# Designing a minibinder against a Crossiella NimA-like flavoprotein

The target is a nitroimidazole reductase NimA-like FMN-containing flavoprotein from Crossiella, in the pyridoxamine 5'-phosphate oxidase superfamily.

Target sequence, possibly a single domain: MFETTSRWELTERECLHLLGIAPIGRIVFTEQALPAILPVRFVLREGGIILRTTADSRLARAVRDAVVAFEVDHFTDAHCAGWSVVALGRVRALRDPLPANVLAVLERCAGPAAARPHYLRIGIELLSGHRRDA

Starting binder sequence: GAFDFVEDDPDLRPYAEEAARRLPKLSPEERREALRVAKAILRQFFPDFDLDALDDDTIIILFALFQRISSPRGFRGFFERFFSS

A model of the two together, with the target as the first chain:
């Protein structure tokens, strides 16, 4: 049990920093009373997590105007030094144009046959995270 | 029922009732996973609430309501009332 001083818990600032450098996260939501977890590429921008979907996806429909969790982590292979962050926030469709550098990240590995993109924003309201040292 | 305190909330009551109707349709494996995920998220953000005092179905329903509250901060107030009733 190692909940001494702040070594195991991250501050809000640390959580935001780690969210900003992670390449992939997992959106956690409820669909028909069953948790669903979907890995997604994302960008942290202006206190929000921005992700790409398609207009008619099950994800877009399930999370419309809903509160979701978003988790990112990174752990080394040996004995689990690393960190984990979870954000809670409400999902909104993003209507504003995105800068080219943001789009480049979100559309990396998108195929040429990709459906018309839809962008969602999770407005971060609560953050929690922890770090484990080797 | 276990959620009598939400009877005065017309936005949440239908979702609690829908979750209760859908719970019997989950396989045992789906119920275990739903419970595991619900507990993980609720414990991460609300560690001071005694989830072990609640039955499994109640925990799954609380997580389903999570998606429909106005904000996560509002969910803390909602959750505090639940443990006070």
């Amino acid at each position: 049990m190692f909940e001494t001083t702040s070594r195991w818990e991250l501050t809000e600032r640390e959580c935001l920093h780690l969210l900003g450098i992670a390449p992939i996260g997992r959106i956690v939501f409820t669909e028909q009373a069953l948790p669903a977890i979907l890995p997604v590429r994302f960008v942290l921008r202006e206190g929000g997590i921005i992700l790409r979907t398609t207009a008619d996806s099950r994800l877009a429909r399930a999370v419309r105007d809903a509160v979701v969790a978003f988790e990112v982590d990174h752990f080394t292979d040996a004995h689990c030094a690393g960190w984990s962050v979870v954000a809670l926030g409400r999902v909104r469709a993003l209507r504003d144009p995105l800068p080219a550098n943001v789009l480049a990240v979100l559309e990396r590995c998108a195929g040429p046959a990709a459906a018309r993109p839809h962008y969602l924003r999770i407005g971060i309201e609560l953050l929690s995270g922890h770090r484990r040292d080797a | 029922g276990a959620f009598d305190f939400v009877e005065d909330d017309p936005d949440l009551r239908p979702y609690a009732e829908e979750a209760a109707r859908r719970l019997p349709k989950l396989s045992p494996e789906e119920r275990r996973e739903a419970l595991r995920v619900a507990k993980a998220i609720l414990r991460q953000f609300f560690p001071d609430f005694d989830l072990d005092a609640l039955d499994d179905d109640t925990i799954i329903i609380l997580f389903a309501l999570f998606q429909r509250i106005s904000s996560p901060r509002g969910f803390r107030g909602f959750f505090e009332r639940f443990f006070s009733s």

Every structure and binding outcome here comes from computation rather than experiment.

1. Three edits to the starting binder, our initial reference, come together: R to L at position 22, Q to E at position 67 and S to W at position 71. The variant is predicted to impair binding. In the reference, binder R22 in helix 1 touches target Q32 and A33, Q67 in helix 3 hydrogen-bonds to the target backbone, and loop residue S71 grazes target R90. The variant cannot be placed reliably, so the cause is unclear, and the reference stays.

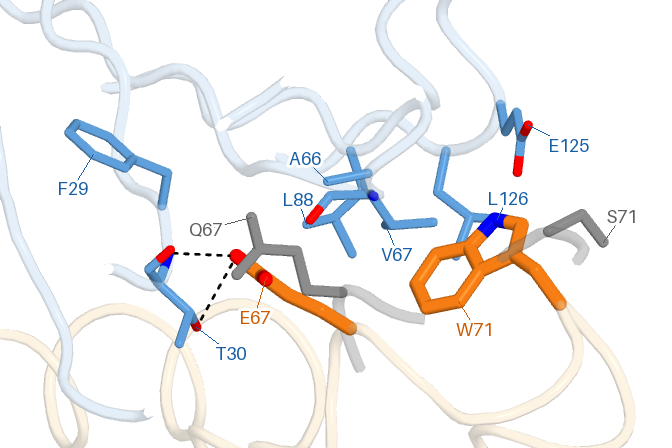
Binder edits Q to E at position 67 and S to W at position 71 near target T30, V67 and L88, with old side chains gray, new ones orange and target residues blue. Throughout, dashed lines are the polar contacts of just the one model drawn; the description keeps to bonds found in a majority of the models.

2. This variant pairs Q to H at position 44 with Q to M at position 67, and is predicted to improve binding greatly. In helix 2, binder Q44 reached only target S128, whereas H44 hydrogen-bonds to both S84 and S128 and lies against V85, V86 and H130. Binder M67 gives up the glutamine's hydrogen bonds and settles against target T30, V68 and L88 as the pose shifts. A polar ring plausibly suits the serines and a flexible hydrophobic chain the valine and leucine, though neither edit is tested alone. Both enter the reference.

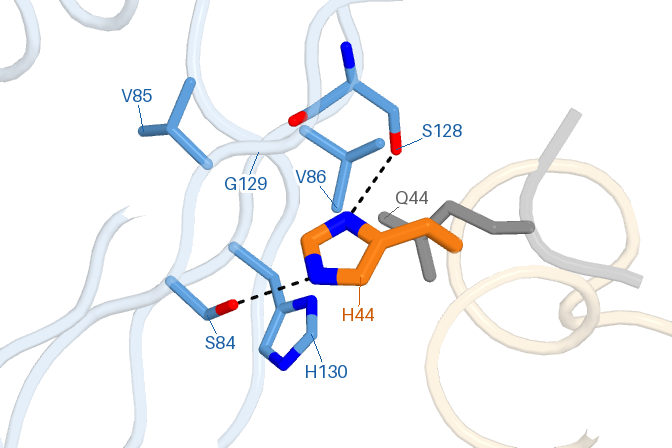
Q to H at binder position 44, beside target S84, V86, S128 and H130.

3. Changing A to L at position 19 and I to M at position 41 is predicted to impair binding severely. Binder residue 19, in helix 1, meets target A33 either way. In helix 2, I41 covers target V28, A69 and V86, while M41 misses A69, and the pose moves. Branched isoleucine may fit this hydrophobic patch better, but the larger residue at 19 could also be responsible. Neither edit is kept.

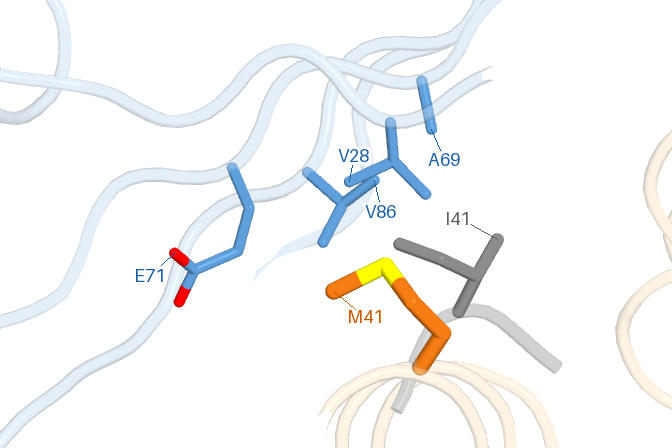
I to M at binder position 41, with target V28, A69, E71 and V86.

4. A single edit, A to W at position 34, is predicted to impair binding sharply. Binder A34 in helix 2 rests against target P35, and with tryptophan no dependable pose emerges. A site that accommodates a methyl group probably lacks room for an indole ring. The reference keeps alanine.

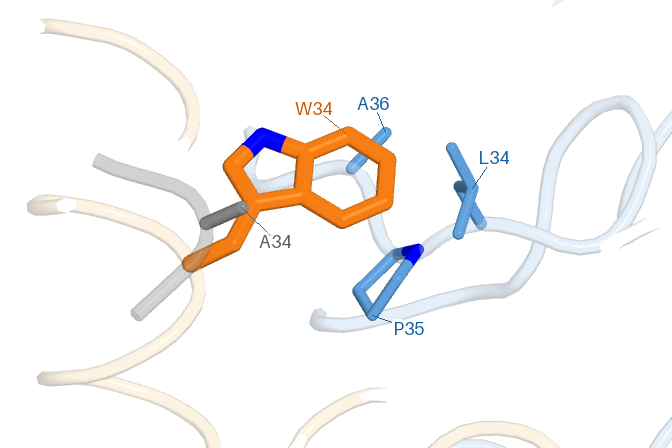
A to W at binder position 34, near target L34, P35 and A36.

5. Together, R to Y at position 22 and P to K at position 47 are predicted to impair binding. Binder Y22 still touches target Q32 and L34 but lacks arginine's hydrogen bonds to Q32 and the E31 backbone. Binder P47 only brushed target R7, while K47 reaches H130 and forms a salt bridge with E9. That new charge pair is not enough, perhaps because removing proline loosens the binder's loop, although the two effects cannot be separated. Both edits are dropped.

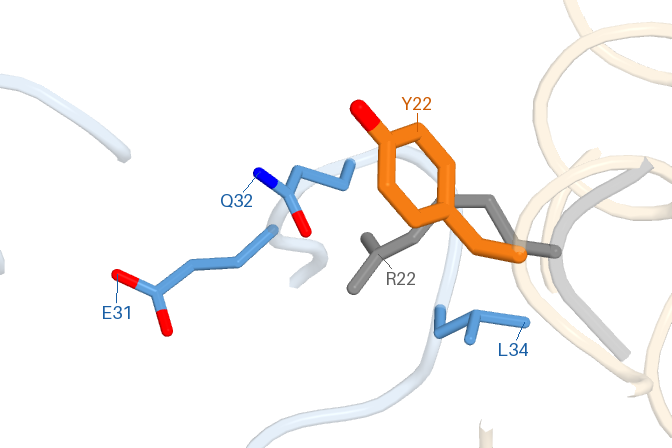
R to Y at binder position 22, alongside target E31, Q32 and L34.

6. The next variant carries E to D at position 18, I to Y at position 41 and A to K at position 64. It is predicted to impair binding greatly. In the reference, binder E18 touches target A33, I41 occupies its hydrophobic patch, and A64 in helix 3 skims target T30 and A33. Tyrosine or lysine could crowd the interface, but without a trustworthy pose this remains a guess. The reference is unchanged.

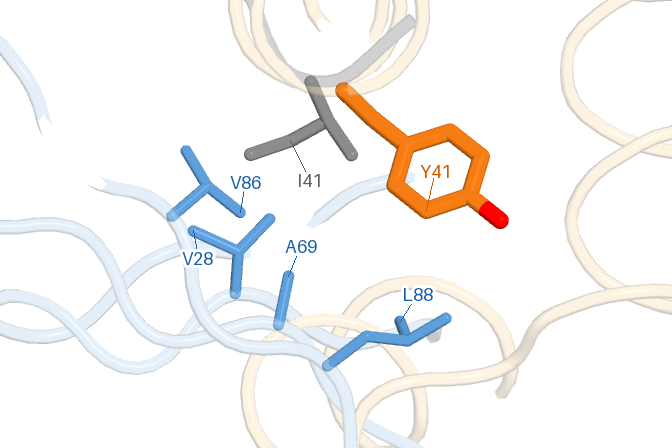
I to Y at binder position 41, overlaid on the reference pose, with target V28, A69, V86 and L88.

7. On its own, F to P at position 63 is predicted to impair binding. The ring of binder F63 in helix 3 spans target V28, T30 and P35, whereas proline makes no lasting contact. Nearby, binder A64 and M67 find new partners, though M67 leaves target T30. The likely costs are the lost aromatic surface and proline's tendency to disrupt a helix, and F63 stays.

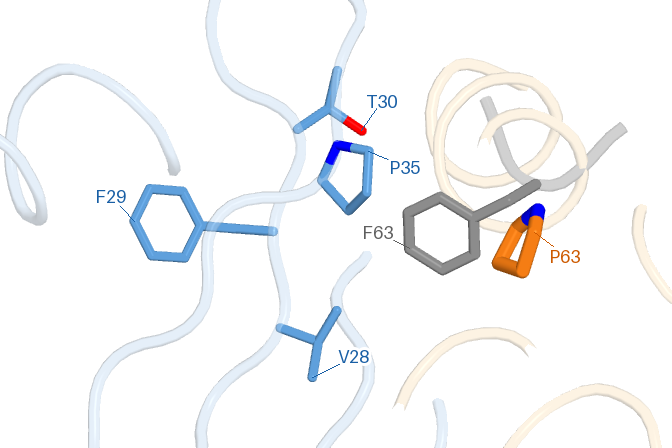
F to P at binder position 63, facing target V28, F29, T30 and P35.

8. Changing R to H at position 22 is predicted to improve binding. Histidine stays against target Q32 and L34 without arginine's hydrogen bonds, so those bonds appear dispensable here. Elsewhere, binder A64 gains contact with target A33, and the backbone of binder H44 loses a hydrogen bond to target S128. A compact ring may be less costly to hold still than a long arginine, but the contacts offer no clear explanation. This variant becomes the reference.

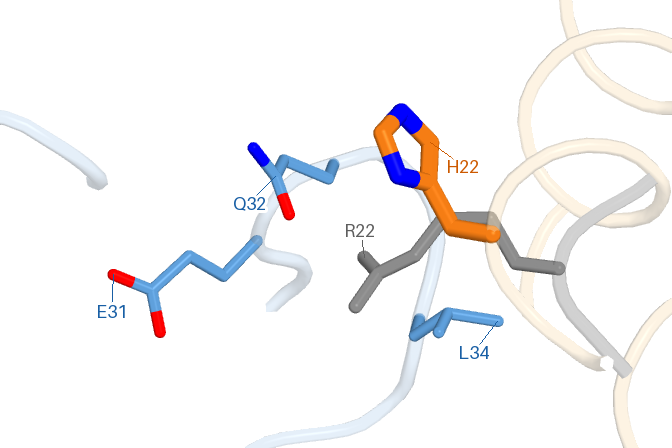
R to H at binder position 22, beside target E31, Q32 and L34.

9. A loop edit, S to M at position 70, is predicted to impair binding heavily. Binder S70 touches only target V67, and methionine extends to L88 and E125. Other contacts appear too, but in helix 3, binder F63, A64 and M67 lose target T30, A33 and L88, respectively. In this setting the rearrangement may cost more than the extra reach provides. Serine is retained.

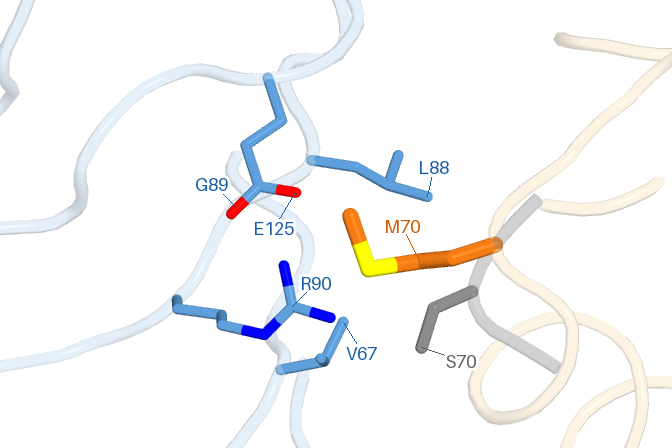
S to M at binder position 70, near target V67, L88 and E125.

10. With F to I at position 75, the variant is predicted to impair binding severely. Binder F75 in helix 4 has no persistent target contact, and isoleucine merely grazes target L88. Yet distant contacts change: some form, while binder V37, F63 and A64 lose target P35, T30 and A33, respectively. Phenylalanine may support the binder's own fold and so position the interface indirectly. It remains in the reference.

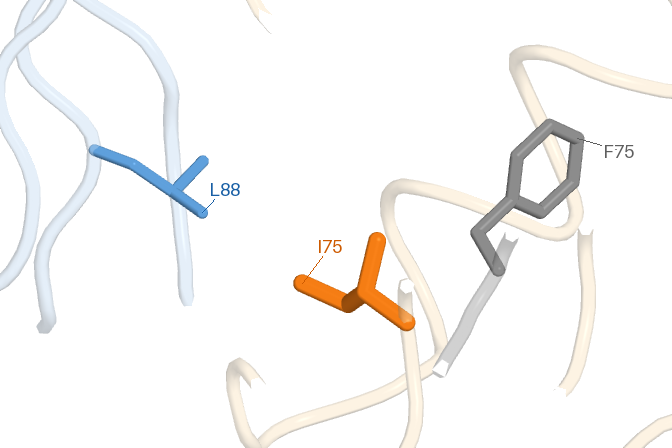
F to I at binder position 75, with target L88.

11. Combining E to K at position 18 with S to M at position 70 is predicted to impair binding. Despite the charge reversal, binder residue 18 in helix 1 still meets target Q32 and A33. Binder M70 adds target E125 to its V67 contact, while F45 loses target L126. Methionine is a reasonable suspect given variant 9, although the helix 3 contacts survive this time and the penalty is smaller. Neither edit carries forward.

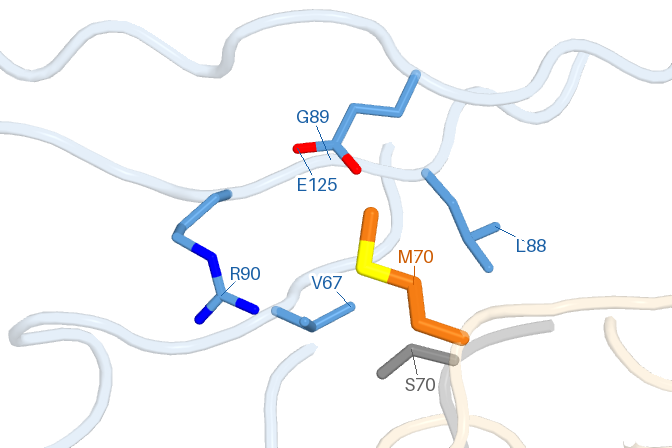
S to M at binder position 70, alongside target V67, L88, R90 and E125.

12. Two helix 2 edits, I to K at position 41 and H to Q at position 44, are predicted to impair binding greatly. In the reference, binder I41 contacts target V28, and H44 bridges S84 and S128. The variant has no reliable placement. Plausibly, lysine brings a charge onto a hydrophobic surface while glutamine gives up the ring's broad contact, but their shares are unknown. The reference holds.

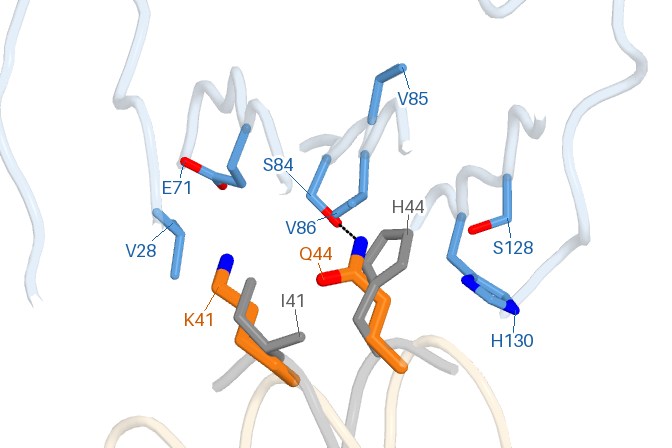
H to Q at binder position 44 and I to K at position 41, with target V28, S84, V86 and S128.

13. This variant makes three edits: A to P at position 2, H to R at position 22 and A to M at position 40. It is predicted to improve binding. Where binder A40 in helix 2 had no stable contact, methionine reaches target I37 and E71. Binder R22 recovers its hydrogen bonds to target E31 and Q32, residue 2 stays off the interface, and I41 and F66 pick up target A69 and L88, respectively. Since histidine outperformed arginine in variant 8, M40 is an appealing explanation, though nothing isolates it. All three edits join the reference.

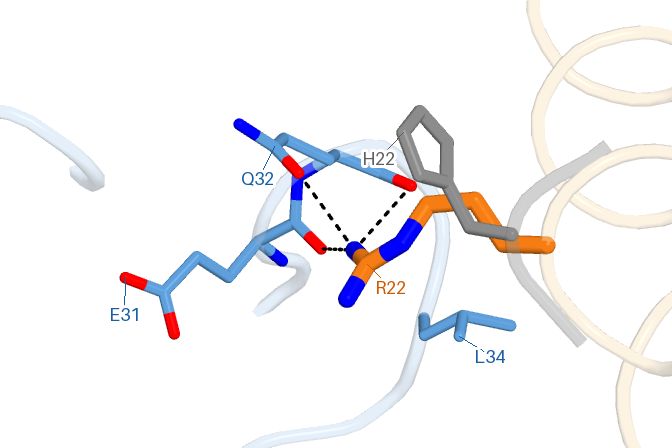
H to R at binder position 22, near target E31, Q32 and L34.

14. Pairing E to A at position 18 with A to V at position 34 is predicted to impair binding. The shortened binder residue 18 hardly reaches target A33. Binder V34 still meets target P35, but M40, I60 and F63 lose target I37, P35 and V28, respectively. Extra bulk at 34 may wedge the surfaces apart, which would agree with the tryptophan result, though the edit at 18 could contribute. Both are discarded.

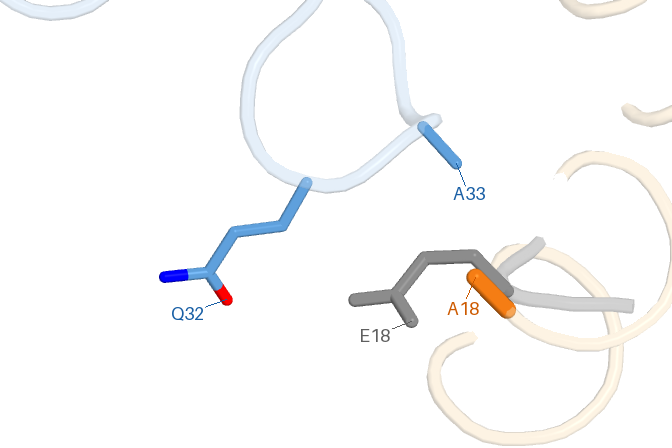
E to A at binder position 18, beside target Q32 and A33.

15. Together, V to I at position 37 and S to M at position 70 are predicted to leave binding about the same. In helix 2, binder I37 keeps valine's contacts with target P35 and I37 and adds A36. Binder M70 extends beyond target V67 to L88, G89 and E125. Meanwhile, binder M40 loses target I37 and F45 loses target L126, so gains and losses may cancel. The effect of M70 seems to depend on its surroundings, and the reference stays.

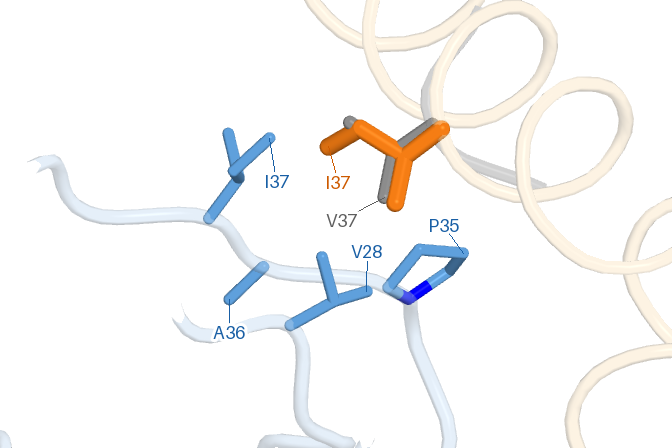
V to I at binder position 37, with target V28, P35, A36 and I37.

16. A variant with E to M at position 18 and I to N at position 41 is predicted to impair binding. Binder M18 touches target Q32 as well as A33, but N41 makes only glancing contact with target V28, A69 and V86, which isoleucine covered. A small polar amide is probably a poor match for these hydrophobic residues, although the edit is not tested alone. Neither change is adopted.

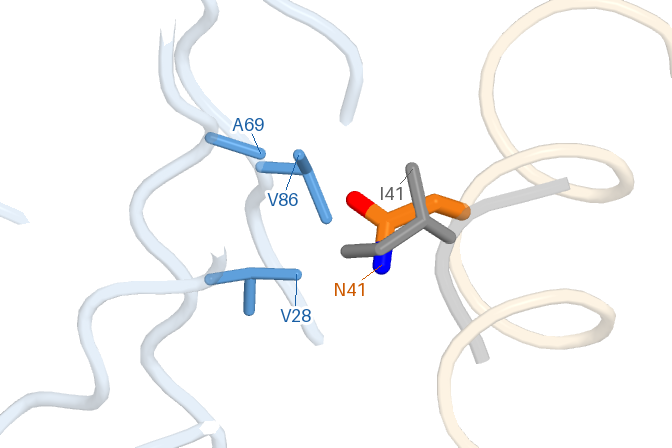
I to N at binder position 41, facing target V28, A69 and V86.

17. Changing L to I at position 26 and V to Q at position 37 is predicted to impair binding. Binder loop residue 26 touches target L34 in both forms. Binder Q37 keeps target I37 but trades P35 for V28, and M40 slips off target I37. Putting a polar group on this nonpolar stretch seems the likelier cause. The reference is retained.

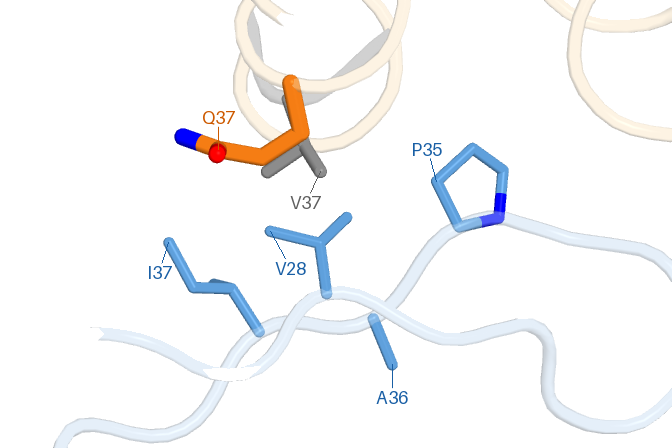
V to Q at binder position 37, near target V28, P35, A36 and I37.

18. The edits V to I at position 37, L to M at position 54 and S to T at position 71 are predicted to leave binding essentially unchanged. Binder loop residues 54 and 71 make no sustained target contact before or after. Binder I37 again adds target A36 while M40 loses target I37, suggesting that these helix neighbors compete for space. None of the edits is kept.

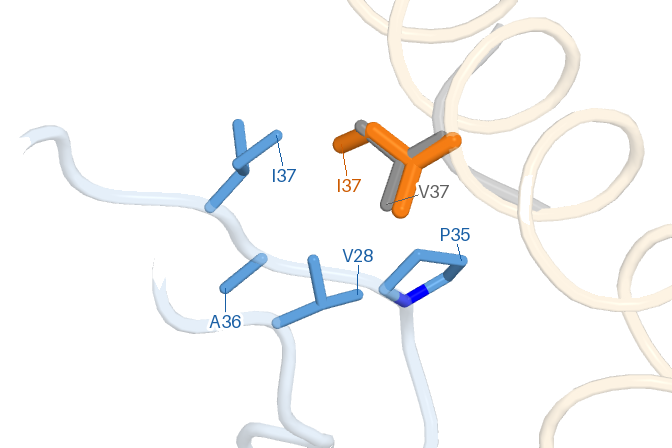
V to I at binder position 37, alongside target V28, P35, A36 and I37.

The best design overall is variant 13, which has a confidently modelled interface and is predicted to bind far better than the start. It carries P2, M40, H44 and M67, with position 22 back at its original arginine.

Final binder sequence: GPFDFVEDDPDLRPYAEEAARRLPKLSPEERREALRVAKMILRHFFPDFDLDALDDDTIIILFALFMRISSPRGFRGFFERFFSS

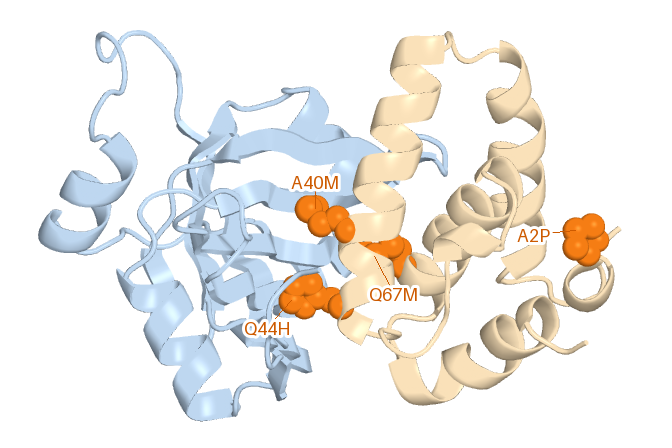
The whole final complex, with the target pale blue, the binder pale orange and side chains that differ from the start as orange spheres.

The predictions favor a binder that covers the target's strands with well-fitted hydrophobic side chains. On helix 2, that means a small alanine at 34 against target P35, valine or isoleucine at 37, isoleucine at 41 over target V28, A69 and V86, and phenylalanine at 45 by target V86 and L126. Methionine at 40 extends this face toward target I37 and E71. On helix 3, binder F63 supplies an aromatic ring for target V28, T30 and P35, and M67 a flexible chain for V68 and L88.

The main polar anchor is binder H44, between target S84 and S128, which arrives with M67 in the largest predicted gain. On helix 1, binder position 22 meets target Q32 and L34 with either arginine or histidine, and the only direct comparison favors histidine.

The predictions argue against bulk at binder position 34, proline at 63 and replacing F75 with isoleucine, even though F75 makes no steady contact with the target. Every variant that replaces binder I41 fares worse, as does the one with glutamine at 37, though always alongside other edits. Methionine at 70 reaches more of the target without ever yielding a predicted gain, so serine remains the favored choice there.